A nanobody against a Bacteroidota single-stranded DNA-binding protein

A leucine on a beta strand, with a tyrosine and another leucine close by, marks the site where this nanobody is modelled to meet its target, the single-stranded DNA-binding protein from Bacteroidota. The structures and binding effects described here may be plausible, but all are computed, not measured.

Target sequence: MRGMNRVMLVGNLGKDPEVKILGDGISVARIQLATTEVFRDKDGTAKADTQWHTVIFWRGLAELAGKYLRKGSLVYVEGKMRYRKYEDKEGVMRYVAEVMANHLLMLDKRMSESKVDDSVEELLPF

Starting nanobody: QVQLVESGGGLVQPGGSLRLSCAASRSITDRNLVGWYRQAPGKERESVASHFLEIFIRYADSVKGRFTISRDNAKNTVYLQMNSLKPEDTAVYYCTTRELNVVGGSWGQGTQVTVSS

Co-folded model of the target and the binder:
């Protein structure tokens, strides 16, 4: 094994997914995922550290994300880090880090309170 | 595709305990979300407990401290230990799973739990 590139995240979406269909018909979706870690500082005070992650889904996962995820959705994603760079219109090099996800699991409680239109996907409360 | 069979329900007095089991027809892994939900007569289904990896274990407020979800992946089995049972816990209890990259899940046929003096 020459190396490992694996990221696993559990967190909430900060906004609805941004979904695009490319010229070849391939779907791509982008989400902004917040992960929050709680810890105690040197004084014993509870603190929260929230990090934001850009997560990219392709094809079937992009379609799934666009259809079922929304702001606040709680998910598990697994994938790999990808770093890319581009030159903006002012000539400045910009660097972005993205998680290229190949696994998605919805962790939300679905609908203990009302709806029963899960006949197609069998979405059950969790 | 996976079939789930719940067992361990029954009639119990208030304050009693029951342990529900859920046998899966094929392998479940730590990357399966597993859970229990219940439905009492005339009520909507409600999530009772769910478990994903060591870091995501969630309980309904009405059962916290009394119920414990656990799993034994080697035996393809999910458990719900129910202690200090109350009449309002009376319901049909269902085991459920959800796999990665799929929206739907699987559920069993349920097992009746009745808490009555």
């Amino acid at each position: 094994m020459r190396g490992m590139n694996r990221v696993m995240l559990v967190g909430n979406l900060g906004k609805d997914p941004e979904v695009k269909i490319l010229g070849d018909g391939i779907s791509v979706a982008r989400i902004q995922l917040a992960t929050t870690e709680v810890f105690r500082d040197k004084d014993g005070t509870a603190k929260a550290d929230t990090q934001w992650h850009t997560v990219i889904f392709w094809r079937g996962l992009a379609e799934l994300a666009g259809k079922y995820l929304r702001k606040g959705s709680l998910v598990y994603v697994e994938g790999k880090m990808r770093y890319r760079k581009y030159e903006d219109k002012e000539g400045v090099m910009r660097y972005v880090a993205e998680v290229m996800a190949n696994h998605l699991l919805m962790l939300d409680k679905r609908m203990s309170e009302s709806k029963v239109d899960d006949s197609v996907e069998e979405l059950l409360p969790f | 595709q996976v079939q789930l069979v719940e067992s361990g329900g029954g009639l119990v007095q208030p304050g009693g305990s029951l342990r529900l089991s859920c046998a899966a027809s094929r392998s479940i892994t730590d990357r399966n979300l597993v859970g229990w939900y219940r439905q009492a007569p005339g009520k909507e289904r409600e999530s009772v407990a769910s478990h994903f990896l060591e870091i995501f274990i969630r309980y309904a407020d009405s059962v916290k401290g009394r119920f414990t979800i656990s799993r034994d992946n080697a035996k393809n089995t999910v458990y719900l230990q129910m202690n200090s049972l109350k009449p309002e816990d009376t319901a049909v209890y269902y085991c459920t799973t959800r796999e990665l990259n799929v929206v739907g899940g699987s559920w069993g046929q349920g097992t009746q739990v009745t808490v009555s003096s």

Numbering runs sequentially along each chain, not by an antibody scheme. Each step modifies the baseline, the best design so far, and its substitutions are kept only if they improve on it.

The first step combines p.Arg98Leu, p.Val102Ser and p.Gly104Pro in CDR3. Arg98 lies against target Leu105 and hydrogen-bonds to the Met106 backbone, while Val102 and Gly104 graze target Leu64 and Leu123, respectively. The modelled interaction gets weaker. No reliable binding geometry emerges, perhaps partly because a leucine side chain cannot supply that hydrogen bond.

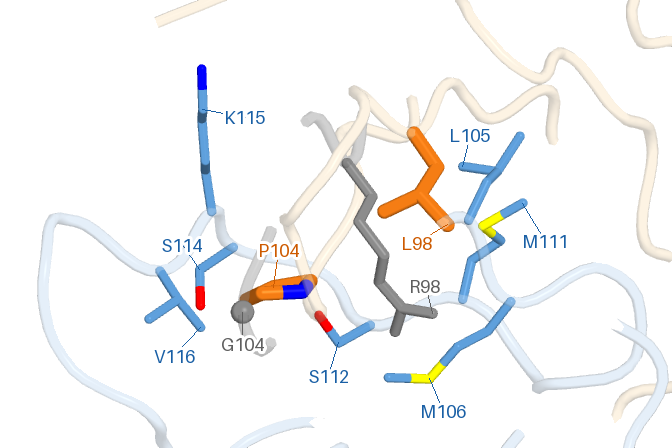
The substitutions p.Arg98Leu and p.Gly104Pro with target Leu105, Met106 and Met111, showing old side chains in gray, new ones in orange and target residues in blue. Dashes in these pictures mark polar contacts in a single prediction; the text follows the consensus of the predictions, so the two can differ.

Next come p.Leu33Arg and p.Gly35Arg in CDR1, with p.Gly105Asn in CDR3. Leu33 touches target Leu105, Leu107 and Phe126, Gly35 brushes that phenylalanine, and Gly105 has no lasting partner. The combination is computed to be very unfavorable. The nanobody cannot be placed with confidence, and positive charges probably suit this hydrophobic patch poorly.

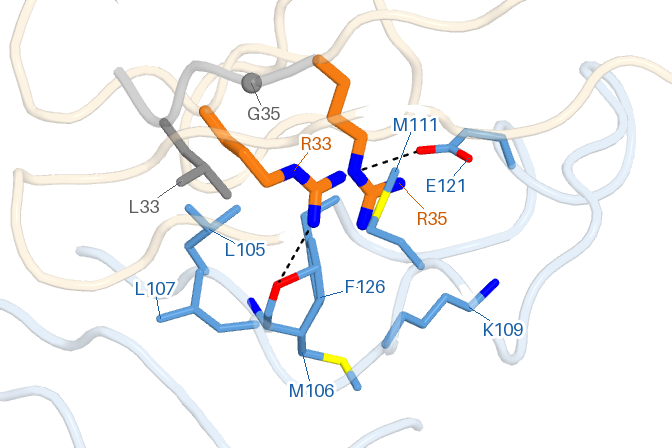
The substitutions p.Leu33Arg and p.Gly35Arg with target Leu105, Leu107 and Phe126.

Another step joins p.Gly35Trp to p.Phe52Met and p.Leu53Val in CDR2. Gly35 sits near target Phe126, Phe52 covers target Tyr76, Leu105 and Leu107, and Leu53 shares the tyrosine. The modelled interaction becomes much weaker, leaving no trustworthy complex. Crowding by tryptophan or loss of the phenylalanine ring could each contribute.

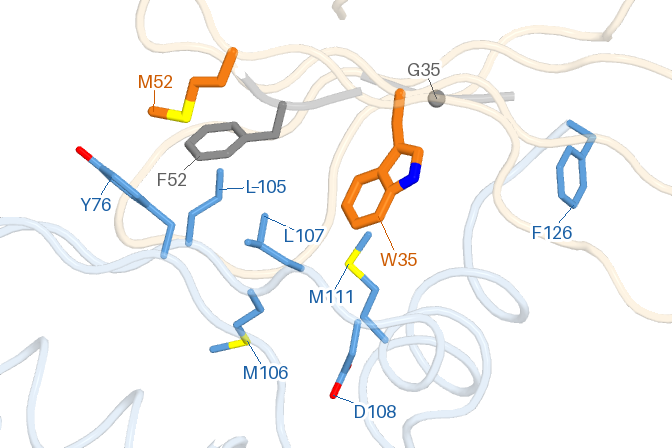
The substitutions p.Phe52Met and p.Gly35Trp with target Tyr76, Leu105, Leu107 and Phe126.

The following step makes p.Arg31Tyr in CDR1, plus p.Thr96Met and p.Ser106Trp in CDR3. The old residues respectively form a salt bridge with target Glu78, touch target Phe126 and skim target Leu124. This set is computed to be unfavorable. Its contacts are uncertain, though tyrosine cannot keep the charge pair, which may explain some of the loss.

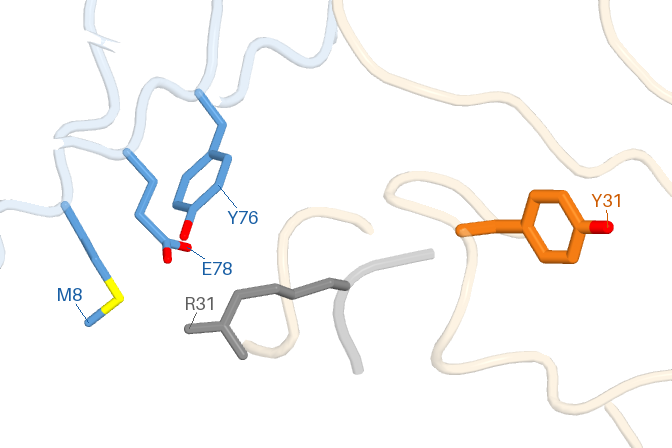
The substitution p.Arg31Tyr, overlaid on the baseline's pose, with target Met8, Tyr76 and Glu78.

Then p.Arg31Lys is tried with p.Gly104Pro and p.Gly105Glu. Arg31 pairs with target Glu78, whereas the glycines offer only the faint contact of Gly104 with target Leu123. The modelled interaction gets stronger, and this becomes the baseline. Lys31 keeps the salt bridge, Glu105 forms another with target Arg110, and Pro104 has no steady partner. The nanobody shifts, giving up contacts with target Pro125 and Phe126. The new charge pair or a stiffer loop may help, but the substitutions cannot be credited separately.

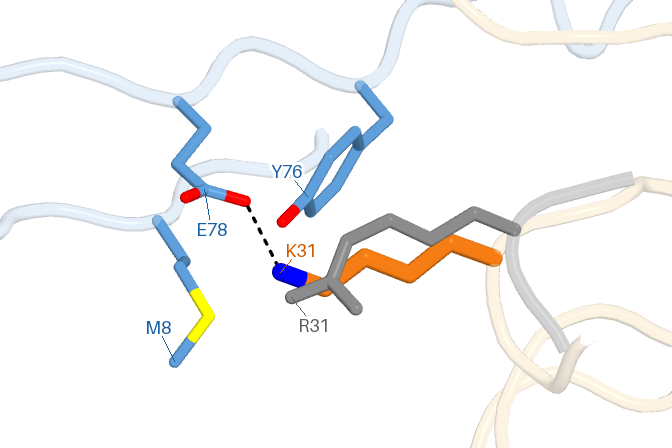
The substitution p.Arg31Lys with target Met8, Tyr76 and Glu78.

On this baseline, p.Leu33Phe enlarges a residue that now touches only target Leu107. The modelled interaction is essentially unchanged, so leucine stays. Phe33 also reaches target Leu105, but the added contact brings no clear benefit.

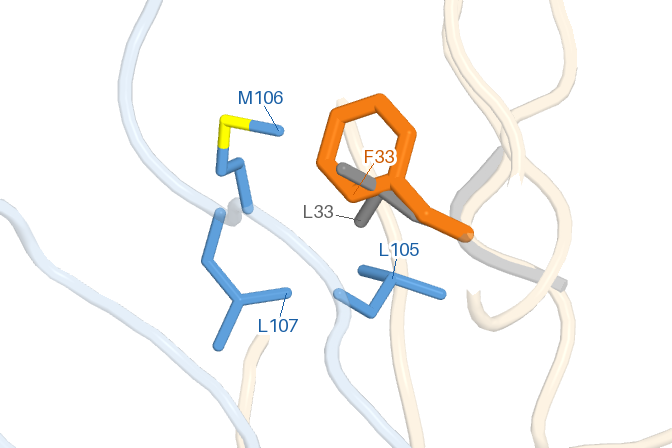
The substitution p.Leu33Phe with target Leu105, Met106 and Leu107.

The next step combines p.Leu33Gly, p.Arg58His and p.Glu105Leu. Leu33 meets target Leu107, Arg58 in CDR2 sits near the like charge of target Lys109, and Glu105 pairs with target Arg110. The result is computed to be strongly unfavorable. With no dependable structure, one can only infer that lost packing and a lost salt bridge outweigh any relief from repulsion.

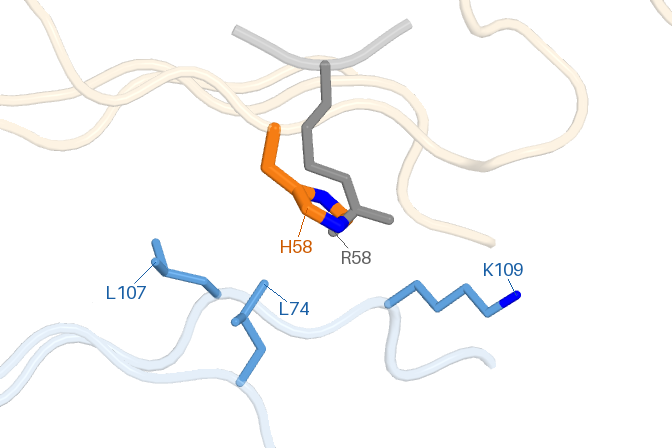
The substitution p.Arg58His with target Leu74, Leu107 and Lys109.

Alone, p.Phe52Leu replaces the ring lying across target Tyr76, Leu105 and Leu107. The modelled interaction gets far weaker, and no convincing placement remains. Since leucine is also hydrophobic, the position probably needs the size or flat face of the ring.

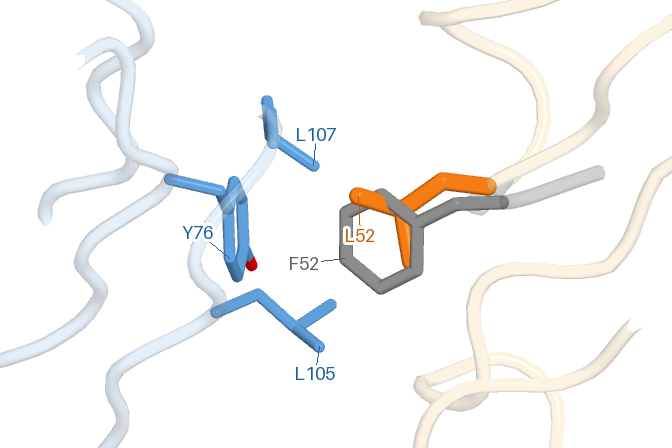
The substitution p.Phe52Leu with target Tyr76, Leu105 and Leu107.

In CDR3, p.Arg98Gln changes a residue that now hydrogen-bonds to the backbone of target Met106 and Asp108. It is computed to be unfavorable. The nanobody moves, with Gln98 touching target Leu105 and hydrogen-bonding to target Lys109, apparently a poor exchange for the backbone bonds.

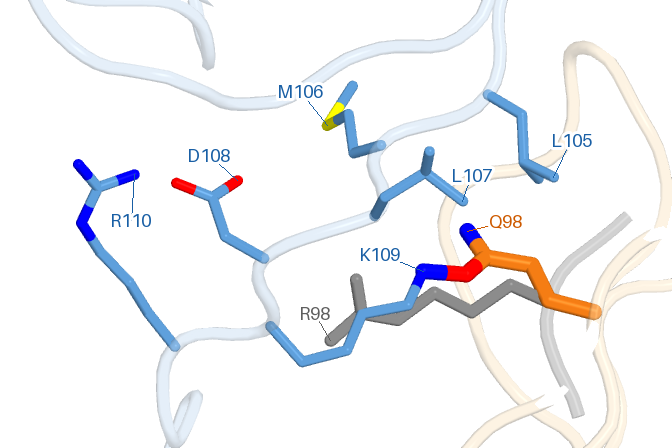
The substitution p.Arg98Gln with target Leu105, Met106, Asp108 and Lys109.

A further step brings together p.Lys31Tyr, p.Asn101Ile and p.Glu105Pro. Lys31 and Glu105 pair with target Glu78 and Arg110. Asn101 in CDR3 touches target Leu61 and hydrogen-bonds to the backbone of target Asn102 and Leu104, also pairing with the latter through its own main chain. A much weaker modelled interaction follows. The geometry is unresolved, but removing both salt bridges and the asparagine amide is a plausible cause.

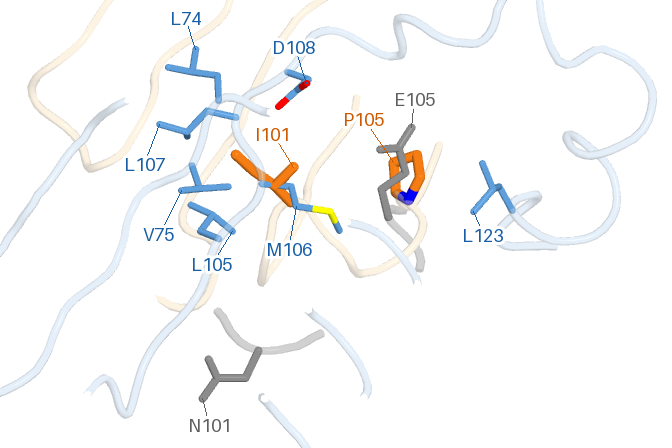
The substitutions p.Asn101Ile and p.Glu105Pro, overlaid on the baseline's pose, with target Leu74, Leu105, Met106 and Leu107.

With p.Asn101Gln, the side chain bonded to the backbone of target Asn102 and Leu104 grows by one carbon. This is computed to be highly unfavorable. Gln101 touches target Leu61 and His103 and keeps both the Asn102 bond and the main-chain pairing, but loses the side-chain bond to Leu104. The amide seems to need asparagine's exact reach.

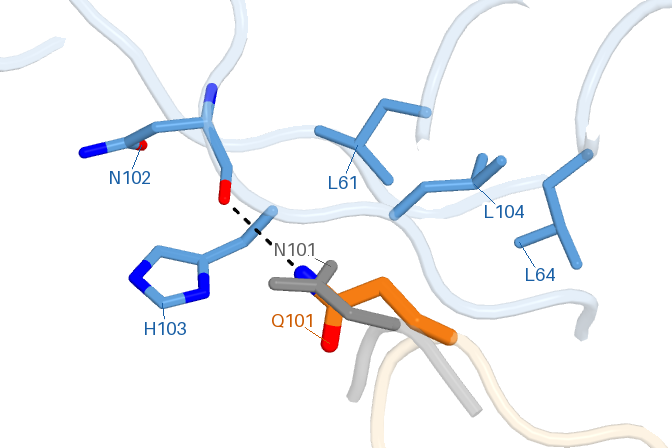
The substitution p.Asn101Gln with target Leu61, Asn102, His103 and Leu104.

Next, p.Arg98Tyr puts a ring in place of the arginine bonded to target Met106 and Asp108. The modelled interaction weakens sharply. No credible arrangement is found, and a rigid ring probably cannot imitate arginine's long, flexible hydrogen-bond donor.

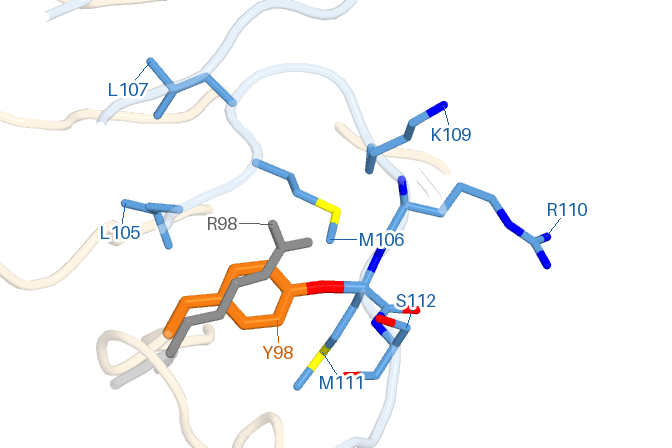
The substitution p.Arg98Tyr with target Leu105, Met106 and Lys109.

At the same position, p.Arg98Thr offers a short polar side chain where arginine reaches those target backbone groups. The change is computed to be unfavorable. Thr98 rests on target Leu105 without either hydrogen bond, presumably being too short.

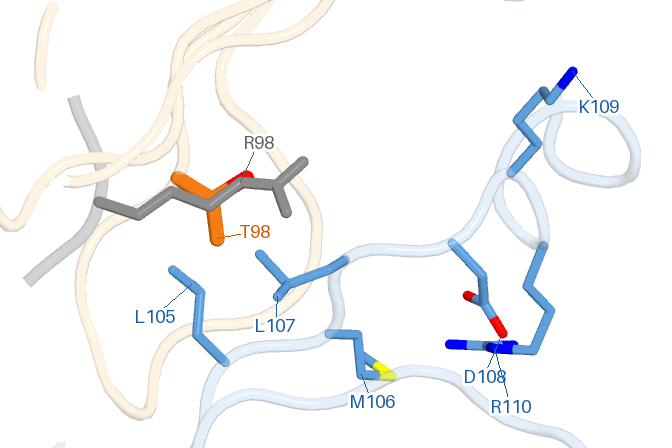
The substitution p.Arg98Thr with target Leu105, Met106 and Asp108.

In CDR2, p.Ile55Phe alters a residue with no persistent target contact. The modelled interaction grows stronger, and Phe55 joins the baseline. Its ring just reaches target Val10. That may extend the hydrophobic interface, though so light a contact hardly explains the gain.

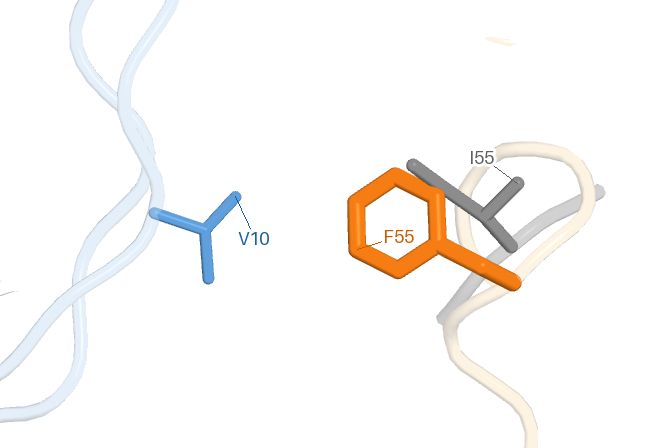
The substitution p.Ile55Phe with target Val10.

Then p.Asn32Thr, p.Leu33Phe and p.Arg58Pro are made together. Asn32 in CDR1 has no steady partner, Leu33 touches target Leu107, and Arg58 now hydrogen-bonds to that leucine's backbone. The set is computed to be favorable and is kept. Phe33 spans target Leu105 and Leu107, binder Arg98 and Leu100 gain contact with Leu105, and neither Thr32 nor Pro58 steadily engages the target. Because p.Leu33Phe alone makes little difference on an earlier baseline, the gain probably involves the other changes, perhaps through loop shape.

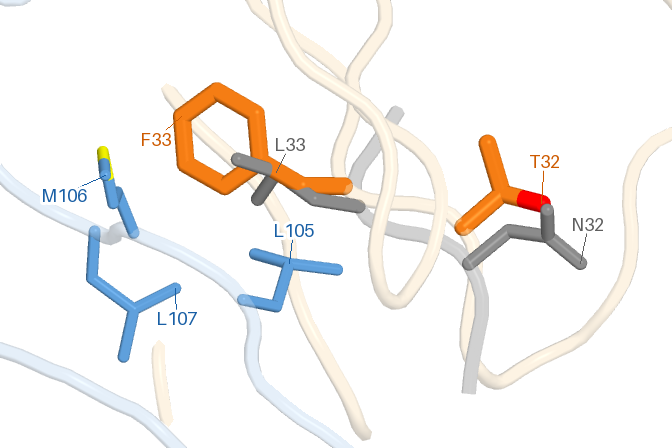
The substitutions p.Leu33Phe and p.Asn32Thr with target Leu105, Met106 and Leu107.

This is the best design overall, with a confidently predicted interface and a modelled interaction far stronger than at the start. It carries p.Arg31Lys, p.Asn32Thr, p.Leu33Phe, p.Ile55Phe, p.Arg58Pro, p.Gly104Pro and p.Gly105Glu.

Final nanobody: QVQLVESGGGLVQPGGSLRLSCAASRSITDKTFVGWYRQAPGKERESVASHFLEFFIPYADSVKGRFTISRDNAKNTVYLQMNSLKPEDTAVYYCTTRELNVVPESWGQGTQVTVSS

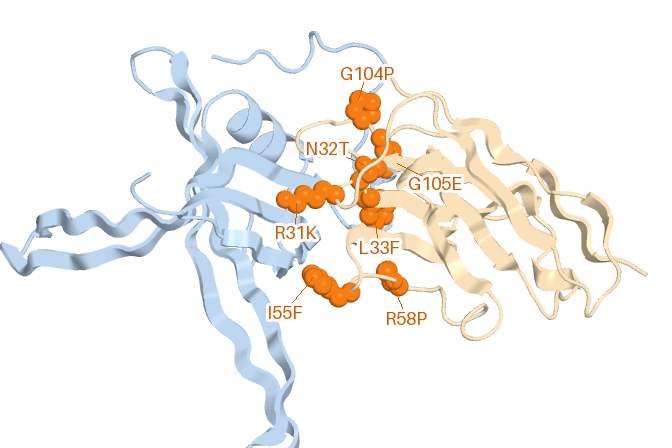
The final complex, with the target pale blue, the nanobody pale orange and the side chains that differ from the start as orange spheres.

The predictions favor a binder that covers target Tyr76, Leu105 and Leu107 with hydrophobic side chains. Binder Phe52 is central, supported by Leu100, Phe56 and leucine or phenylalanine at position 33. At the edges, binder Phe55 reaches target Val10, and binder Val103 meets target Leu64, Tyr68 and Met106, although Phe56, Leu100 and Val103 are never varied.

They also favor precise bonds to the target backbone, from binder Asn101 to Asn102 and Leu104, and from binder Arg98 to Met106 and Asp108. A positive charge at binder position 31 appears to suit target Glu78, though that evidence comes only from combined substitutions. The role of binder Glu105 is less certain, since it ends up against target Met111 without its salt bridge. The predictions argue against shrinking binder Phe52, lengthening Asn101 or replacing Arg98 and, more tentatively, against charge or glycine at binder position 33 and bulk at position 35.